The starting design was a 63-residue, three-helix minibinder directed at a bacterial dinitrogenase iron-molybdenum cofactor biosynthesis domain-containing protein. All structures and binding changes below were computed, not measured in the lab.

Target sequence: MNKSPTSLISHISWGRMEVTNNGETYQFKDCKVWPGGAKEWDWRLTGTRHQPGIQPADIEEILAQGIEFIVLSRGMQLMLQTCPETEELLRQSGIEYYIGHTKLAVDLFNSLMKQGKKVGGIFHSTC

Starting binder sequence: SDDEADEEIEELMELMKKYAGDEEEIYEFLDEVDDYFEDNGGDNPREFFELMEKELEEFVRKN

In silico complex, binder last:
Amino acid sequence: MNKSPTSLISHISWGRMEVTNNGETYQFKDCKVWPGGAKEWDWRLTGTRHQPGIQPADIEEILAQGIEFIVLSRGMQLMLQTCPETEELLRQSGIEYYIGHTKLAVDLFNSLMKQGKKVGGIFHSTC
Amino acid sequence: SDDEADEEIEELMELMKKYAGDEEEIYEFLDEVDDYFEDNGGDNPREFFELMEKELEEFVRKN
């Protein structure tokens, strides 16, 4: 019996995501997700913009969960970039990562979560 | 309805790319629209699409 906490992306469409954990479903436009947890991702807290993209500060909370893989979404129209500093942080940490279209990031996240991997994700459901 | 929203966004993106003077203008527009959606559009995607279309028409008219 697997007792590890889990989170699954149960819906993805333009501008709306649903994350289900422990039988509860939460809705977001942008979110951070990890095993057993999810929260709103507010770009204004770190000053994130589509360019130059996801900053180290945006993923530090996710990395602190002790994950072994992280997905970084690029938006539904691939307009969200990832700052070079963020990618360098990930390379230096030795954590595996994927950067791509939000639907592909969702698919990979859910697949890894179902395999029992400690996977985190940061998702942008608009452009 | 969700599929309709995706199609409308793709069409608007193609129009914006056609009329944008440079890539920085595209990003500024997207950041502004995204901020507006965060503040106003979470419960009503139809109103968001109408606004985005209106803002794009204004963008096209100025360029």
């Amino acid at each position: 019996m697997n007792k590890s906490p889990t989170s699954l992306i149960s819906h993805i469409s333009w501008g709306r995501m649903e994350v289900t954990n422990n039988g509860e479903t939460y809705q977001f436009k942008d979110c951070k997700v990890w095993p057993g947890g999810a929260k709103e991702w507010d770009w204004r807290l770190t000053g994130t913009r589509h360019q130059p993209g996801i900053q180290p500060a945006d993923i530090e909370e996710i990395l602190a969960q002790g994950i072994e893989f992280i997905v970084l979404s690029r938006g539904m129209q691939l307009m969200l970039q990832t700052c070079p500093e963020t990618e360098e942080l990930l390379r230096q940490s030795g954590i595996e990562y994927y950067i791509g279209h939000t639907k592909l990031a969702v698919d990979l996240f859910n697949s890894l979560m179902k395999q029992g991997k400690k996977v985190g994700g940061i998702f942008h459901s608009t452009c | 309805s969700d599929d309709e929203a995706d199609e409308e966004i793709e069409e608007l993106m193609e129009l914006m790319k056609k009329y944008a003077g440079d890539e920085e203008e595209i990003y500024e527009f997207l950041d502004e629209v995204d901020d507006y959606f965060e503040d106003n559009g979470g419960d009503n995607p139809r109103e968001f699409f109408e606004l985005m279309e209106k803002e794009l028409e204004e963008f096209v008219r100025k360029n």

The binder lay across a surface made mostly of loops. Helix 1 met target W14, Q77 and M79, and F48 of helix 3 also rested against W14. Helix 2 ran from target Q51 and Q81, past H50 and C127, to K29, forming salt bridges with target R49, K29 and R44. Each candidate was built from the best design so far, the incumbent, and compared with it.

## Candidate 1

D34L with E38W was predicted to impair binding severely. Both original helix 2 residues had formed salt bridges with target K29, and D34 had hydrogen-bonded to target T126. Neither replacement could supply that chemistry, but the candidate could not be placed reliably, so its contacts were unknown.

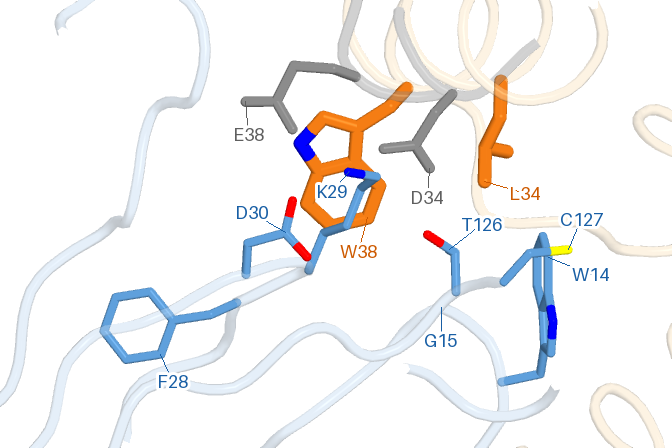
E38W and D34L are overlaid on the earlier pose near target K29, D30 and T126, with old side chains gray, new ones orange and target residues blue. Each close-up shows one of several predicted models, with close polar atoms joined by dashes; some don't hold up in repeat predictions, and the text doesn't count them.

## Candidate 2

I26S and E38Y together were predicted to impair binding. S26 lost the faint contact of I26 with target M79, while Y38 lay against target K29 and D42 without the former salt bridge. Binder D6 also lost its salt bridge to target K103. The starting design remained the incumbent.

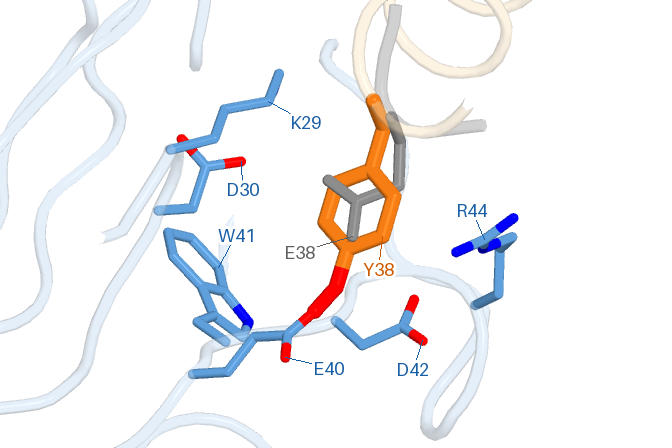
E38Y is shown with target K29, D30, E40 and D42.

## Candidate 3

The combination of D6Q, D34E and G42I was predicted to improve binding, and became the incumbent. In helix 1, Q6 traded a salt bridge with target K103 and a hydrogen bond to the target W14 backbone for packing against W14 and a hydrogen bond to target Q77. E34 kept contact with target H50 and T126 and added hydrogen bonds to H124 and the C127 backbone, plausibly through its longer reach. Loop position 42 had no lasting target contact before or after.

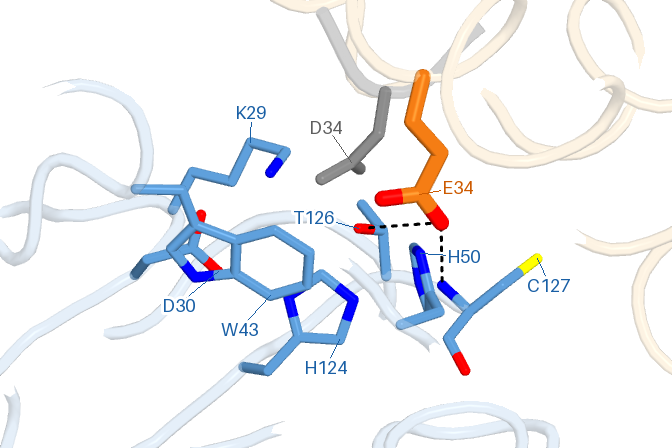
D34E is shown with target H50, H124, T126 and C127.

## Candidate 4

M13I with E38D was also predicted to improve binding, and both were carried forward. I13, in helix 1, kept the contact with target M79 and added Q77. In the incumbent, E38 had touched target K29 while lying near the acidic target residues D30 and E40. The shorter D38 formed a salt bridge with K29 and may have eased that repulsion.

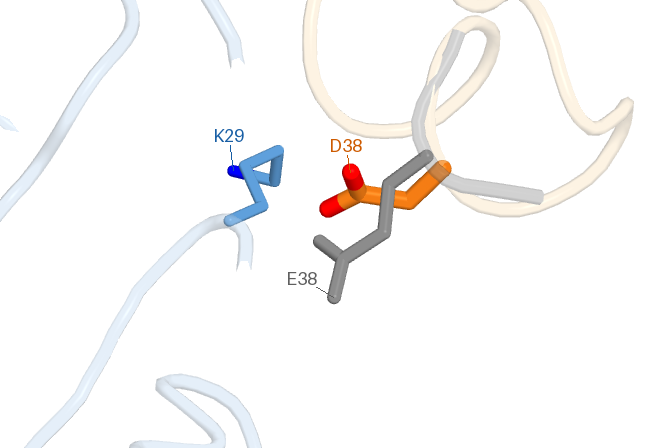
E38D is shown beside target K29.

## Candidate 5

For I13W, D31E and D38Y, the prediction was a large impairment of binding. W13 touched the same target residues as I13. E31 retained hydrogen bonding to target H50 but lost the salt bridge to R49. Y38 exchanged its salt bridge with target K29 for contacts with D30, D42, W43 and R44. These new contacts apparently did not offset the lost charge pairs and reduced hydrogen bonding by binder E34.

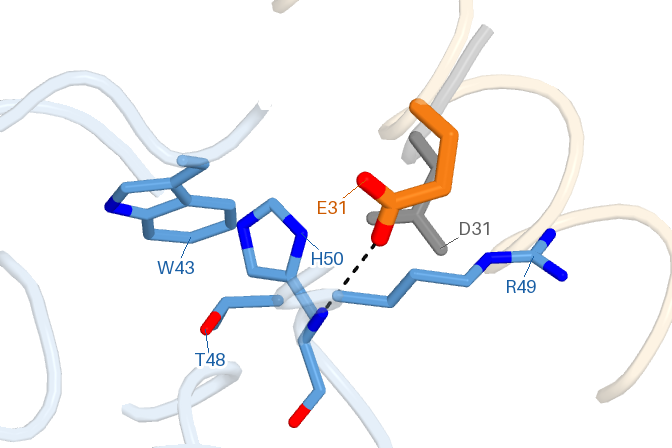
D31E is shown with target R49 and H50.

## Candidate 6

F37A and P45A were predicted to improve binding, giving a new incumbent. A37 gave up the contacts of F37 with target W14 and K29, A45 touched W14 as the proline had, and binder E34 lost a salt bridge to K29. The contacts did not explain the gain, although removing a bulky ring may have let the binder settle better.

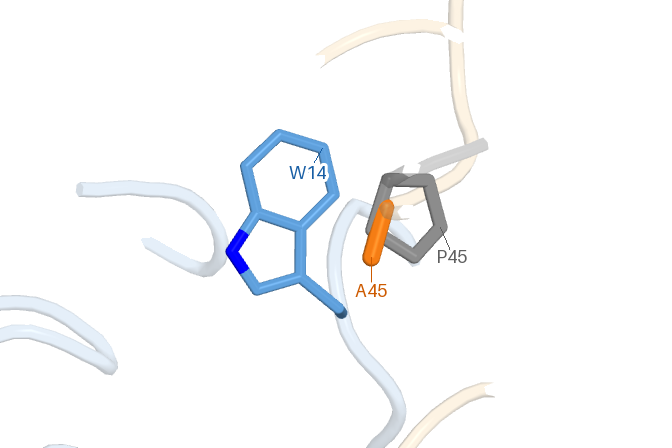
P45A is shown beside target W14.

## Candidate 7

E34Y, N44Y and A45L were predicted to impair binding greatly. No dependable binding arrangement emerged. E34 had hydrogen-bonded to target H50, T126 and the C127 backbone, while loop residue N44 and helix 3 residue A45 had bordered target W14. Larger side chains may have crowded either site.

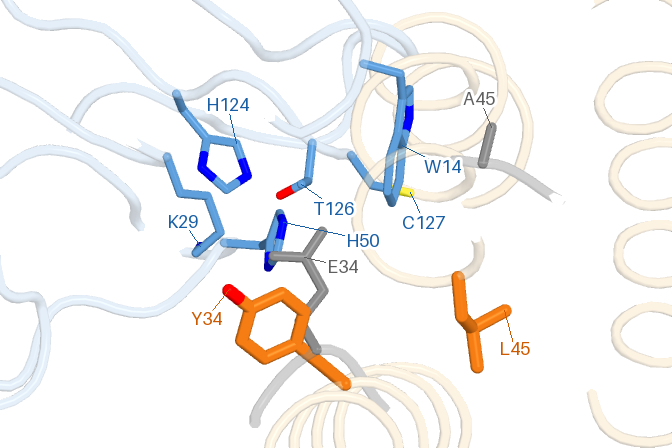
E34Y and A45L are overlaid on the earlier pose near target W14, H50, T126 and C127.

## Candidate 8

Q6M with Y27F left predicted binding essentially unchanged, and the incumbent stood. M6 stayed against target W14, replacing the hydrogen bond to Q77 with a contact to M76. F27, in helix 2, lost the hydrogen bond to target Q81 but still touched H50, Q51, M79 and Q81. This suggested that the ring mattered more than its hydroxyl.

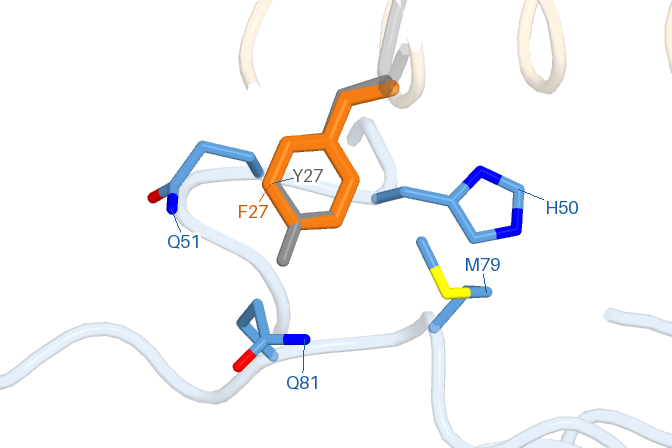
Y27F is shown with target H50, Q51, M79 and Q81.

## Candidate 9

A large impairment of binding was predicted for D31Q with A45S. Neutral Q31 still hydrogen-bonded to the target H50 side chain, but lost the bond to its backbone and the salt bridge to target R49. S45 touched target W14 as alanine had. The losses at position 31 were the more visible explanation, though the mutations were not tested separately.

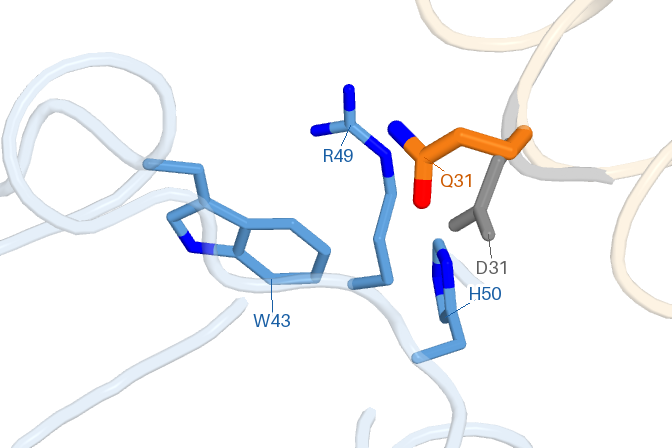
D31Q is shown with target R49 and H50.

## Candidate 10

E10W, D43Q and F48Y were predicted to impair binding sharply. In helix 1, W10 kept the contact with target Q77 and added L78. Loop position 43 still only grazed target W14 and G15, and Y48 met W14 and C127 as F48 had. Binder Y27 lost its packing against target Q81, but the contacts did little to explain so large a decline.

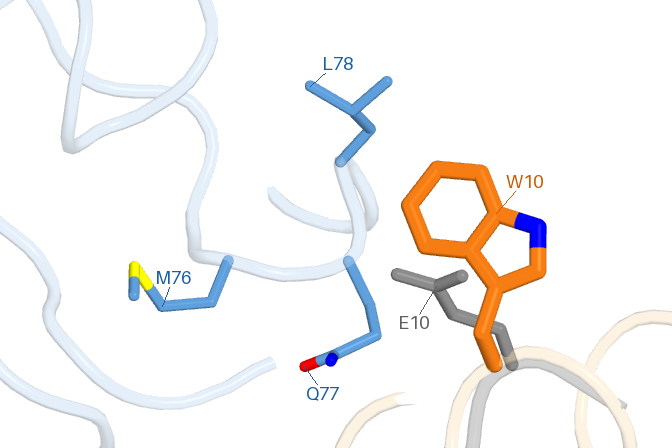
E10W is shown with target M76, Q77 and L78.

## Candidate 11

Pairing Q6M with F48V was predicted to impair binding substantially. M6 behaved as in candidate 8, where it had been tolerated, which pointed toward F48V. The smaller valine touched target W14 but no longer reached C127, and binder E34 lost its hydrogen bond to target H50. The phenyl ring probably filled space that valine left open.

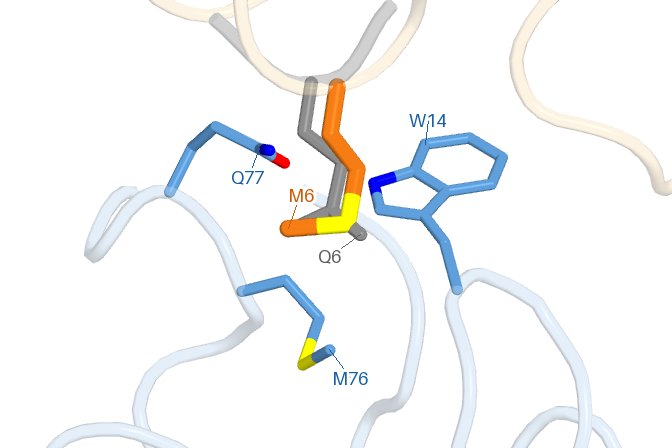
Q6M is shown with target W14, M76 and Q77.

## Candidate 12

I26V, Y27K and D31N were together predicted to impair binding. V26 made firmer contact with target M79, and K27 preserved the tyrosine's contacts. N31 kept the hydrogen bonds to target H50 but, being uncharged, lost the salt bridge to R49. That loss, or the missing ring at position 27, may have outweighed the packing gained elsewhere.

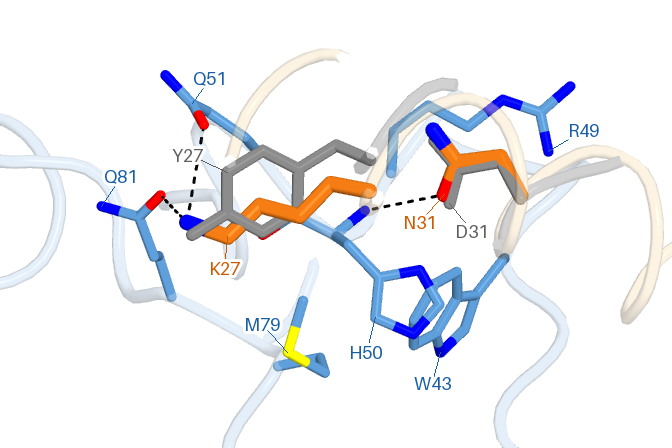
Y27K and D31N are shown with target R49, H50, Q51, M79 and Q81.

## Candidate 13

E34A with D39N was predicted to impair binding heavily. A34 touched target H50 and M79 but could not hydrogen-bond through its side chain, and N39, in helix 2, lost the salt bridge to target R44. The binder shifted, bringing its D35 and D38 to target H50 and drawing Y27 away from H50 and Q51. The removed carboxylates may have held helix 2 in register.

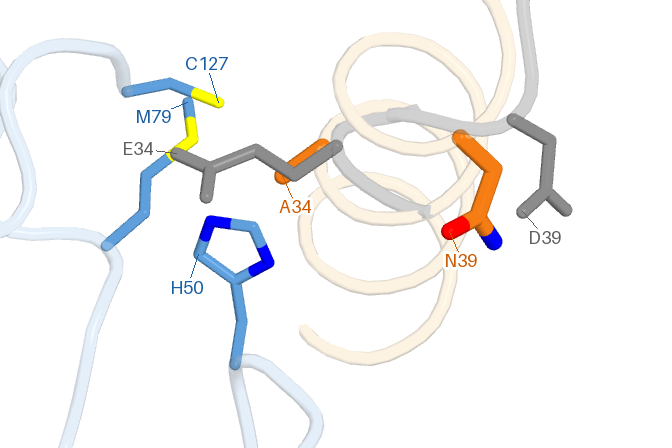
E34A and D39N are shown with target H50, M79 and C127, with the old binder overlaid on the new pose.

## Candidate 14

D31F and N44L were predicted to impair binding severely. The candidate's position on the target was too uncertain to interpret. N44 had only brushed target W14, whereas D31 had engaged target R49 and H50 through polar interactions that phenylalanine could not reproduce.

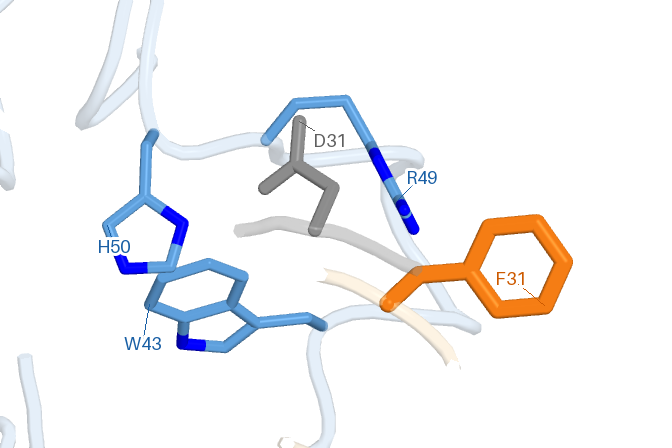
D31F is overlaid on the earlier pose near target R49 and H50.

## Candidate 15

I26F with D38Q was predicted to improve binding and replaced the incumbent. F26 packed against target M79, which I26 had hardly reached. Binder L30 gained contacts with target H50 and C127, and E23 hydrogen-bonded to target Q51, although Y27 lost packing against M79 and Q81. Q38 still touched target K29 without a salt bridge, suggesting that this charge pair was dispensable.

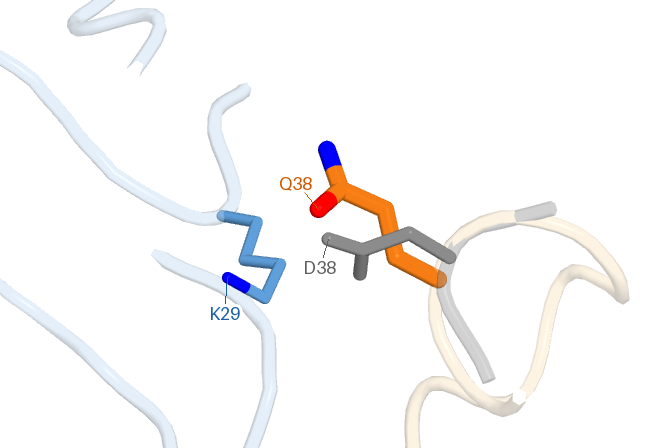
D38Q is shown beside target K29.

## Candidate 16

E10I and Y27M were predicted to impair binding by a wide margin. I10 still touched target Q77. M27 met target H50 and M79 but lost the tyrosine's contact with Q51 and its hydrogen bond to Q81. Binder I13 also left M79, and E23 lost its bond to Q51. A flexible chain may have supported this patch less well than a ring.

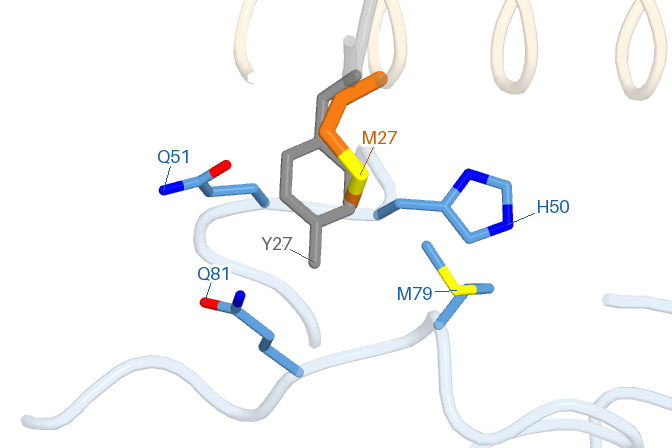
Y27M is shown with target H50, Q51, M79 and Q81.

## Final design and target preferences

Candidate 15 was the best design overall and was predicted to bind far better than the start, with a confidently modelled interface. It carried D6Q, M13I, I26F, D34E, F37A, E38Q, G42I and P45A.

Final binder sequence: SDDEAQEEIEELIELMKKYAGDEEEFYEFLDEVEDYAQDNGIDNAREFFELMEKELEEFVRKN

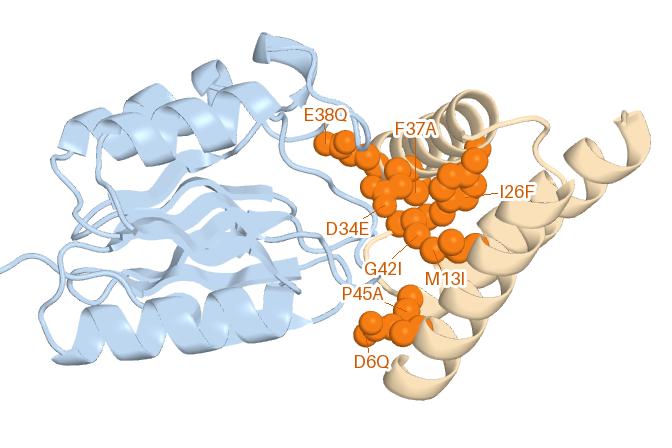
The final complex is shown with the target pale blue, the binder pale orange and side chains that differ from the start as orange spheres.

Because mutations came in groups, the preferences at single positions remained inferences. The predictions favored a polar core on helix 2: aspartate at 31 for target R49 and H50, and glutamate at 34 for T126 and the C127 backbone, with D35 and D39 pairing with target R49 and R44. Around this core they favored nonpolar packing, with binder I13, F26 and L30 against target M79, I9 and F48 against W14, and an aromatic ring at 27 beside H50 and Q51. Position 6 accepted glutamine or methionine, position 38 suited aspartate or glutamine, and alanine served at 37 and 45.

The predictions argued against any tested replacement of binder E10, D31 or F48, against removing the carboxylate at 34, and against aromatic bulk at 38. Each of these appeared only in candidates predicted to bind worse.